# Tuning a nanobody against a Nostocales WD40 repeat protein

The target, a WD40 repeat domain-containing protein from Nostocales (possibly a single domain): MVNSVAFSNDGRMLASGSYDKTIKLWEVATGKEICTLSHFAQVHSIAFSPDGNWLAAGDDRGNIKIWRRS

The starting nanobody: QVQLQESGGGLVQAGGSLRLSCAASGSTSSIIYTGWYRQAPGKEREQVAGITSRGRTFYADSVKGRFTISRDNDTVYLQMNSLKPEDTAVYYCAAIAISRYRSGSPNFYWGQGTQVTVSS

Modelled complex:
């Protein structure tokens, strides 16, 4: 099964995958969307780095993309 | 829809304890996270503690070792020990749910808040 959500280690951010092949980042304290990341097939897995500055996601075709918080 | 009801707030002397409860009702099987947040006058709302549906917990540094979050079915508790005047705030329960209807998009739900006042 696809796991389309991940929490940062400090619990302050949530990453969620969408059927529209995007990943959205959310500020948990406010419910506000921080940004939308695109260019994936259906997302299987999402992970933050321990410090929360990097996000990695894998799709069902074996592609892995990495983003850095600016 | 998820509805959240906080209880357990009140007035307590510094060094004392309170236990907050957050009872969830409605579509509670969709909840993936429940958290406690607080807002003091003139300050931004901040995360205090959270717990995922799988039991992973999170704490703000300012409360580690003093506060404990736990879950029993649809009720999430915040045990607050060794309370300090700076813990004075309105405490809000919040839940994040993933709706099957809106696949992949979380919904955020908030309670109305319960006042905690810690006197010195």
């Amino acid at each position: 099964m696809v796991n389309s959500v991940a929490f940062s280690n400090d619990g302050r951010m949530l990453a969620s995958g969408s059927y529209d092949k995007t990943i959205k980042l959310w500020e948990v304290a406010t419910g506000k969307e921080i940004c939308t990341l695109s260019h994936f097939a259906q997302v299987h897995s999402i992970a933050f780095s321990p410090d929360g500055n990097w996000l990695a996601a894998g799709d069902d075709r074996g592609n892995i993309k990495i983003w850095r918080r600016s | 829809q998820v509805q959240l009801q906080e209880s357990g707030g009140g007035l307590v002397q510094a060094g004392g304890s309170l236990r907050l409860s957050c009872a969830a009702s409605g579509s509670t099987s969709s909840i993936i996270y429940t958290g406690w947040y607080r807002q003091a006058p003139g300050k931004e709302r901040e995360q205090v503690a959270g717990i995922t549906s799988r039991g992973r917990t999170f704490y703000a540094d300012s409360v580690k070792g003093r506060f404990t979050i736990s879950r029993d079915n649809d009720t999430v508790y915040l045990q607050m020990n060794s309370l300090k005047p700076e813990d004075t705030a309105v405490y809000y329960c919040a839940a994040i749910a993933i709706s099957r209807y809106r696949s992949g998009s979380p919904n955020f739900y908030w309670g109305q808040g319960t006042q905690v006042t810690v006197s010195s």

All structures and binding outcomes here were computed predictions, not assay measurements. Numbering is sequential along each chain, and residues are the nanobody's unless marked as the target's.

The site combined strands and loops. Ile32 and Tyr33 of CDR1 and Thr52 and Phe58 of CDR2 gathered around target Phe7. CDR3 covered target Val5, Leu14 and Trp26, while framework Tyr37 and Trp110 met target Ala29.

## CDR2 and the surface around target Phe7

In the presence of R56H+F58W, predicted binding appeared diminished relative to the starting design. Arg56 had hydrogen-bonded to target Asn9, and Phe58 had rested against target Phe7, Asn9, Asp10 and Gly11. The variant could not be placed reliably, so a lost bond or an oversized ring remained guesses.

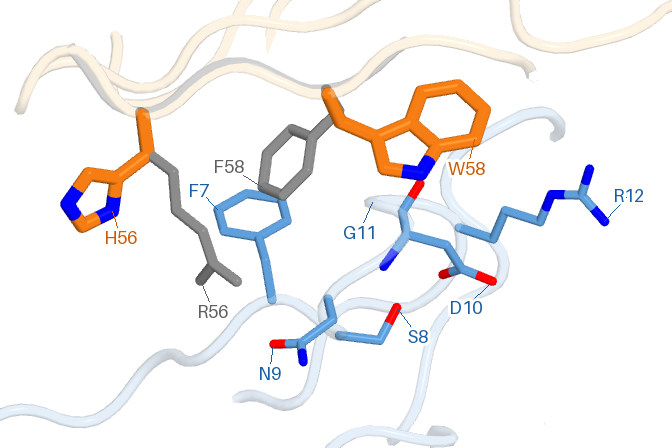
R56H+F58W overlaid on the earlier pose near target Phe7 to Arg12, with old side chains gray, new ones orange and target residues blue. Here and below, any dashes link polar atoms that lie close in one sampled model; the discussion ignores those that don't recur across predictions.

Predicted binding after F58I alone was reduced, tentatively, and the pose was uncertain. Isoleucine is hydrophobic too, which suggested that target Phe7 and the adjoining loop suited a flat ring better than a branched side chain.

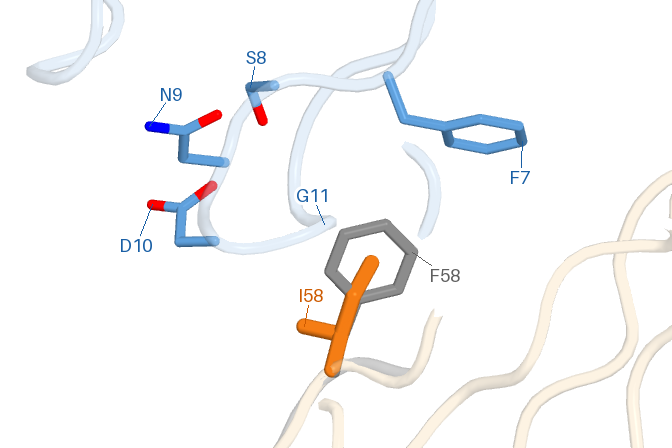
F58I overlaid on the earlier pose, beside target Phe7 to Gly11.

As a variant of the current lead, Y33L+R56S+G104D+P106V was a weaker predicted binder. Tyr33 had touched target Phe7 and Val28, Pro106 had sat on target Leu14 and Trp26, and the Gly104 backbone had bonded to target Ser16. With Arg56 also replaced and no dependable pose, no single change could be blamed.

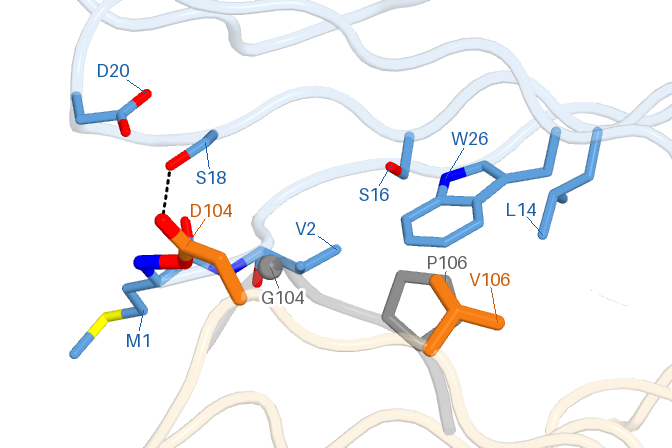
G104D+P106V with target residues including Leu14, Ser16, Asp20 and Trp26.

Swapping in I32P+F58I+G104I+F108L left a far weaker binder in the prediction, so the starting design remained the current lead. Ile32 had contacted target Val5 and Phe7, and Phe108 target Trp26 and Gly31. The new contacts were unresolved, but disturbing these patches may have compounded the cost of F58I.

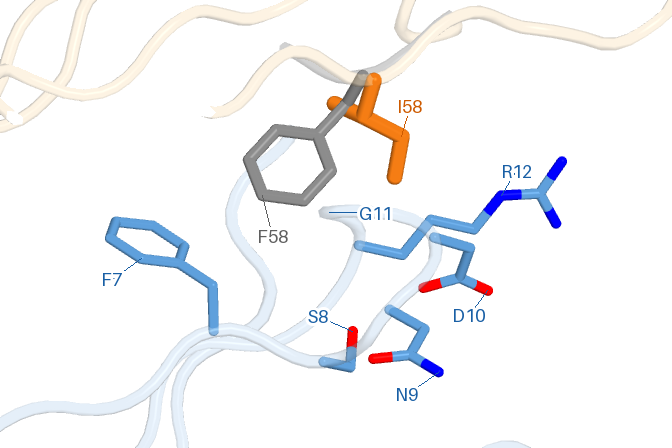
F58I superimposed on the earlier pose, near target Phe7 to Arg12.

## CDR3 and the neighbouring aromatic patches

With Y101K, the nanobody's predicted hold on the target tightened, and this design became the current lead. Tyr101 had made no consistent contact, and Lys101 only grazed target Tyr19, though Ser105 now settled against target Trp26. The loop may have shifted, since lysine's own contact explained little.

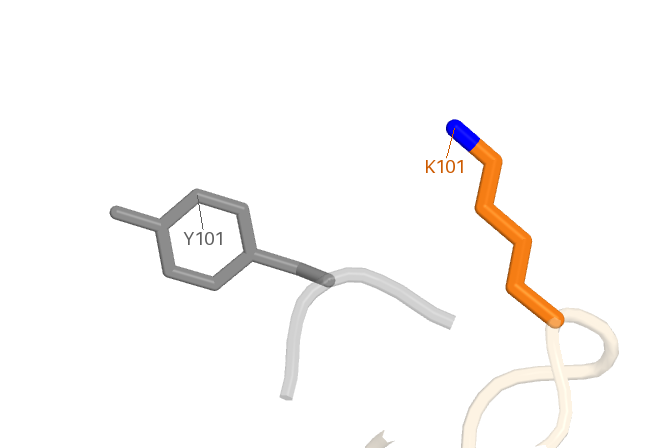
Y101K with the old nanobody overlaid on the new pose and no target residue near enough to draw.

Modelled binding by the F58I+K101P+S103D+F108M variant trailed that of the current lead by a wide margin. Lys101 and Ser103 had merely brushed the target, whereas Phe108 had covered target Trp26, Val28 and Gly31. No trustworthy pose emerged, but losing the rings at both 58 and 108 was a plausible cause.

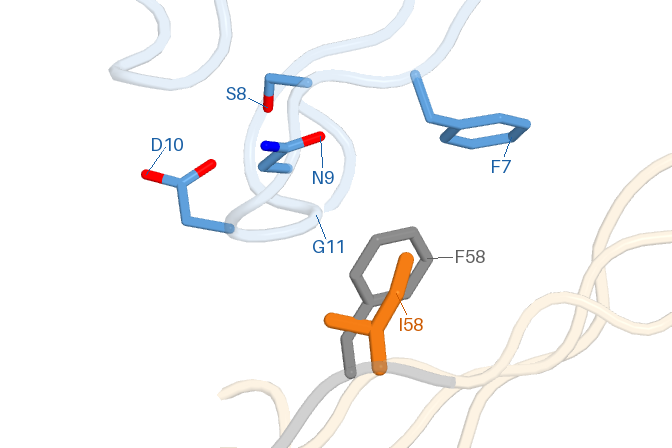
F58I beside target Phe7, Ser8, Asn9, Asp10 and Gly11.

In the presence of Y33N+F58R+I98Y+F108D, computed binding appeared greatly diminished. Ile98 had only skimmed target Val5, but the other changes replaced rings lying against target Phe7 and Trp26 with polar or charged groups. These are costly to bury, a likely explanation although the variant's placement was unclear.

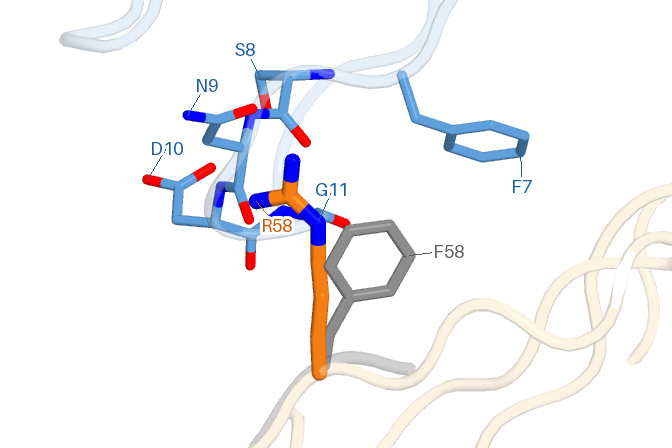
F58R overlaid on the earlier pose, facing target Phe7 to Gly11.

Predicted binding after I32R+Y33R+S105T+P106L was, tentatively, much reduced. Arginines replaced side chains that had covered target Val5, Phe7 and Val28, while Ser105 and Pro106 had both leaned on target Trp26. Charge probably suited the first patch poorly, but there was no reliable pose to check.

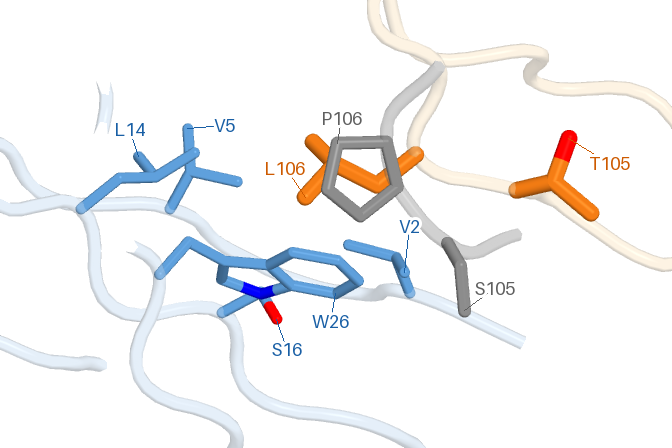
S105T+P106L with target Val2, Val5, Leu14, Ser16 and Trp26.

As a variant of the current lead, R100Y was predicted to be a weaker binder. Arg100 had lacked a stable partner, and Tyr100 reached target Met1, but Ser105 lost its contact with target Trp26. Touching the end of the target chain perhaps failed to repay that loss.

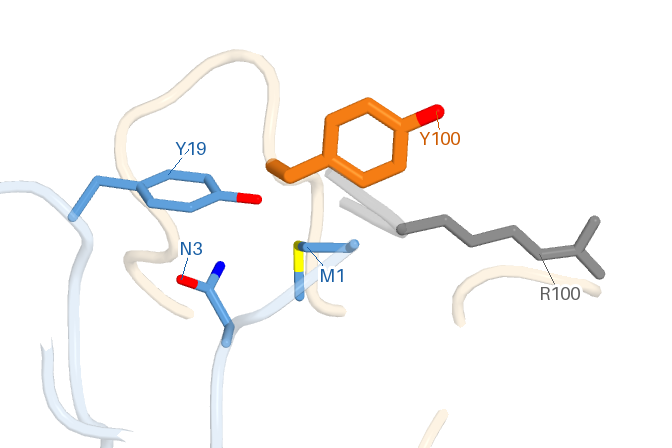
R100Y with the old nanobody overlaid on the new pose, near target Met1, Asn3 and Tyr19.

Swapping in F58R+R102W+P106V+F108S left a much weaker predicted binder. Arg102 had lain against target Met1, and the other replaced residues had covered the patches around target Phe7 and Trp26. The variant's position was uncertain, and probable damage to those patches obscured any effect of Trp102.

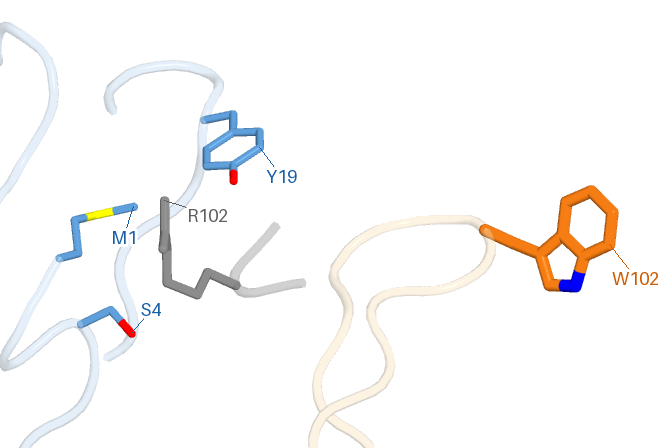
R102W overlaid on the earlier pose, with target Met1, Ser4 and Tyr19.

## The contacts at target Phe7, Asn9 and Val28

With Y33R+T52I+R56S+K101Y, the modelled hold loosened. This design undid the helpful Y101K, altered Tyr33 and Thr52 beside target Phe7, and removed Arg56, which in the current lead bonded to target Asn9 and the target Phe7 backbone. Without a credible pose, any of these could have contributed.

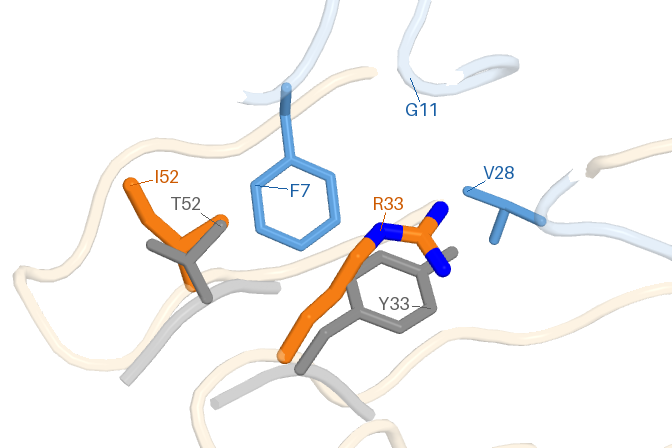
Y33R+T52I beside target Phe7, Gly11 and Val28.

Predicted binding by the R56Q+F108W variant surpassed that of the current lead, and both changes were carried forward with Y101K. Trp108 kept the contacts with target Trp26 and Gly31, reached target Leu14 and hydrogen-bonded to the target Val28 backbone. Gln56 lost arginine's bonds and only brushed target Phe7 to Asn9, while Ile96 let go of target Val28 and Ser105 of target Trp26. Tryptophan's broader ring and NH donor offered a plausible explanation for the gain, but neither change was tried alone.

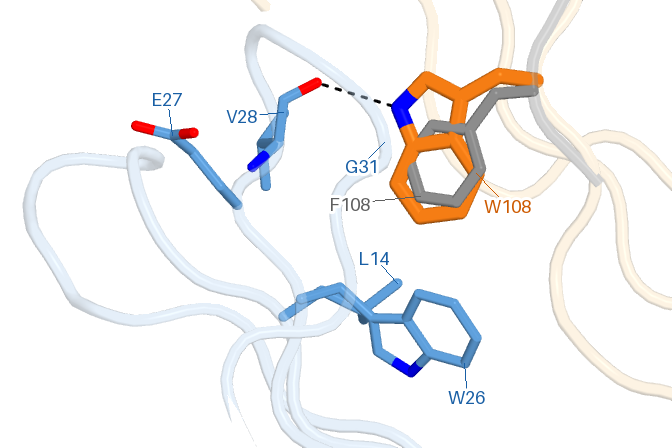
F108W among target Leu14, Trp26, Glu27, Val28 and Gly31.

In the presence of I32V+T52R+F58L+G104L, predicted binding appeared sharply diminished. Gly104 no longer had a lasting contact in the current lead, but Ile32, Thr52 and Phe58 all met target Phe7. Reshaping that cluster probably spoiled its fit, though the new arrangement was unresolved.

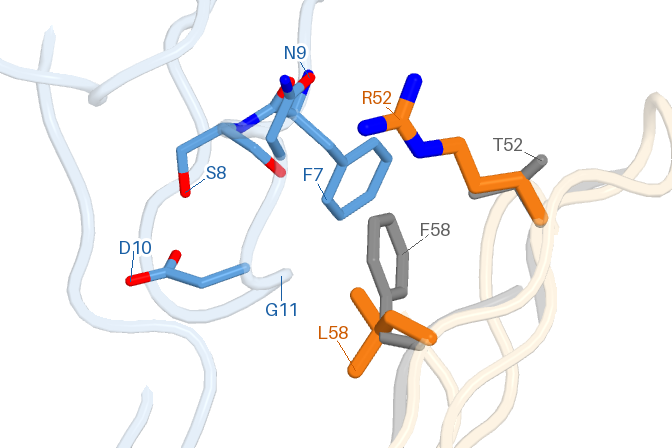
T52R+F58L overlaid on the earlier pose, beside target Phe7 to Gly11.

Computed binding after Y33L+T52I was, tentatively, greatly reduced, with no dependable pose. Both original residues had touched target Phe7, and Tyr33 also target Val28. Since both replacements are hydrophobic, shape or the lost hydroxyls seemed to matter more than greasiness.

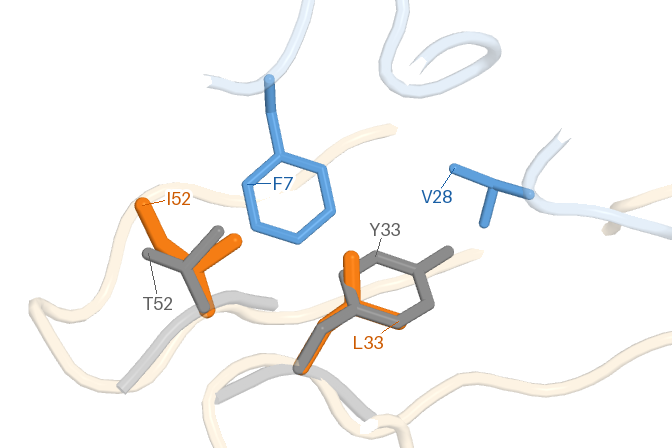
Y33L+T52I with target Phe7 and Val28.

## CDR3 between the target's N-terminus and Trp26

As a variant of the current lead, I98V+R100Y+S103D+G104V was a stronger predicted binder, and it took over the lead. These positions had made faint contacts at most. Now Val98 met target Val2, Tyr100 lay along target Val2, Asn3 and Val5, and Asp103 formed a backbone-to-backbone hydrogen bond with target Val2. Val104 grazed target Met1 and Val2, and Ser105 regained target Trp26. R100Y had hurt on its own in an earlier lead, so its new neighbours may have positioned the ring differently; the credit belonged to the set.

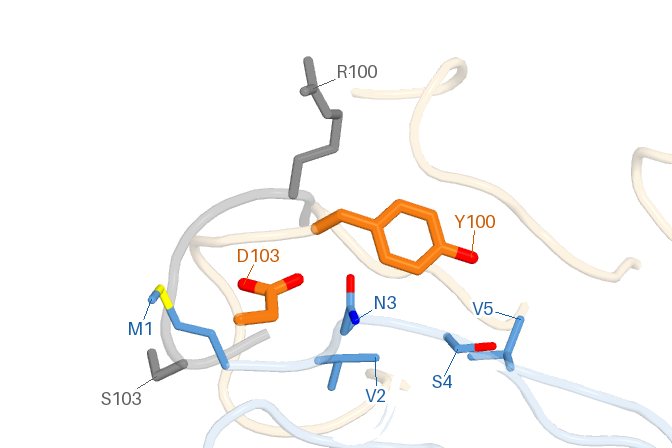
R100Y+S103D alongside target Met1 to Val5.

Swapping in Y100R+S105P+P106V+W108F left a far weaker binder in the prediction. Arg100 and Pro105 found no steady partners, and Asp103 lost its backbone bond. Val106 kept target Trp26 but lost target Leu14 and Ser16. Phe108 touched only target Val28 and Gly31, without tryptophan's hydrogen bond. Tyr37 gained a bond to the target Val28 backbone, apparently too little to offset the losses along CDR3.

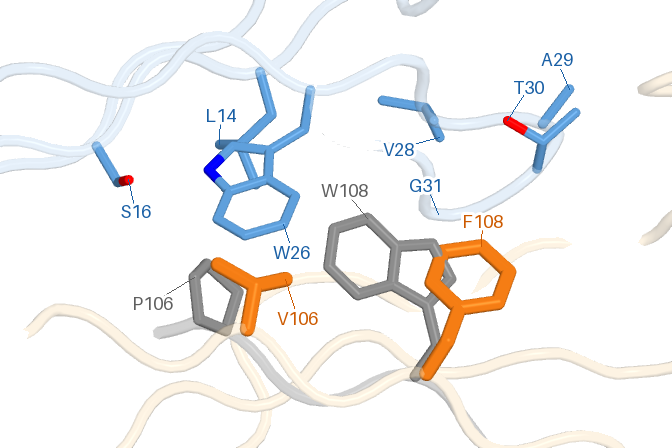
P106V+W108F with target Leu14, Ser16, Trp26 and Val28 to Gly31.

## The whole interface

The best design overall carried R56Q+I98V+R100Y+Y101K+S103D+G104V+F108W. It was predicted to bind far better than the start, with moderate confidence in the modelled interface.

Its sequence: QVQLQESGGGLVQAGGSLRLSCAASGSTSSIIYTGWYRQAPGKEREQVAGITSRGQTFYADSVKGRFTISRDNDTVYLQMNSLKPEDTAVYYCAAIAVSYKRDVSPNWYWGQGTQVTVSS

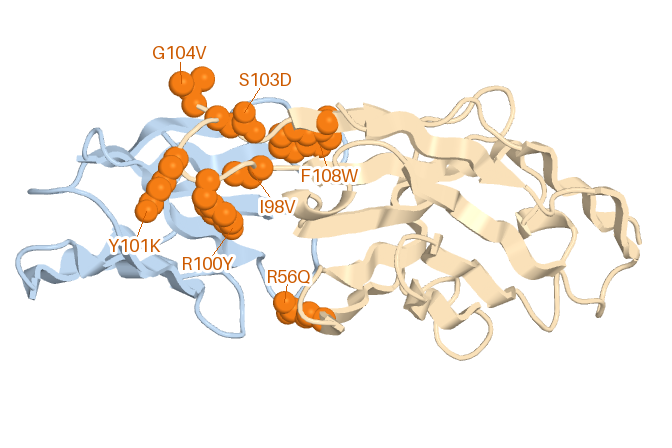
The final complex, with the target pale blue, the nanobody pale orange and side chains differing from the start as orange spheres.

Around target Phe7, the predictions favored keeping aliphatic Ile32, small Thr52 and aromatic Tyr33 and Phe58, although only position 58 was probed alone. Over target Leu14 and Trp26, they favored Ser105, Pro106 and a large, hydrogen-bonding ring at 108. Ile96 and framework Tyr37, Gln47 and Trp110 also made contacts but were never varied.

Near the target's N-terminus, they favored compact Val98 and aromatic Tyr100 in combination with Asp103 and Val104. Lys101 and Asp103 both ended up bonding to target Val2 through their backbones, so those bonds implied no need for charge. The things to avoid, judging mostly from combined changes, were charged groups on the hydrophobic patches, aliphatic substitutes for the rings at 33, 58 and 108, and replacing Pro106.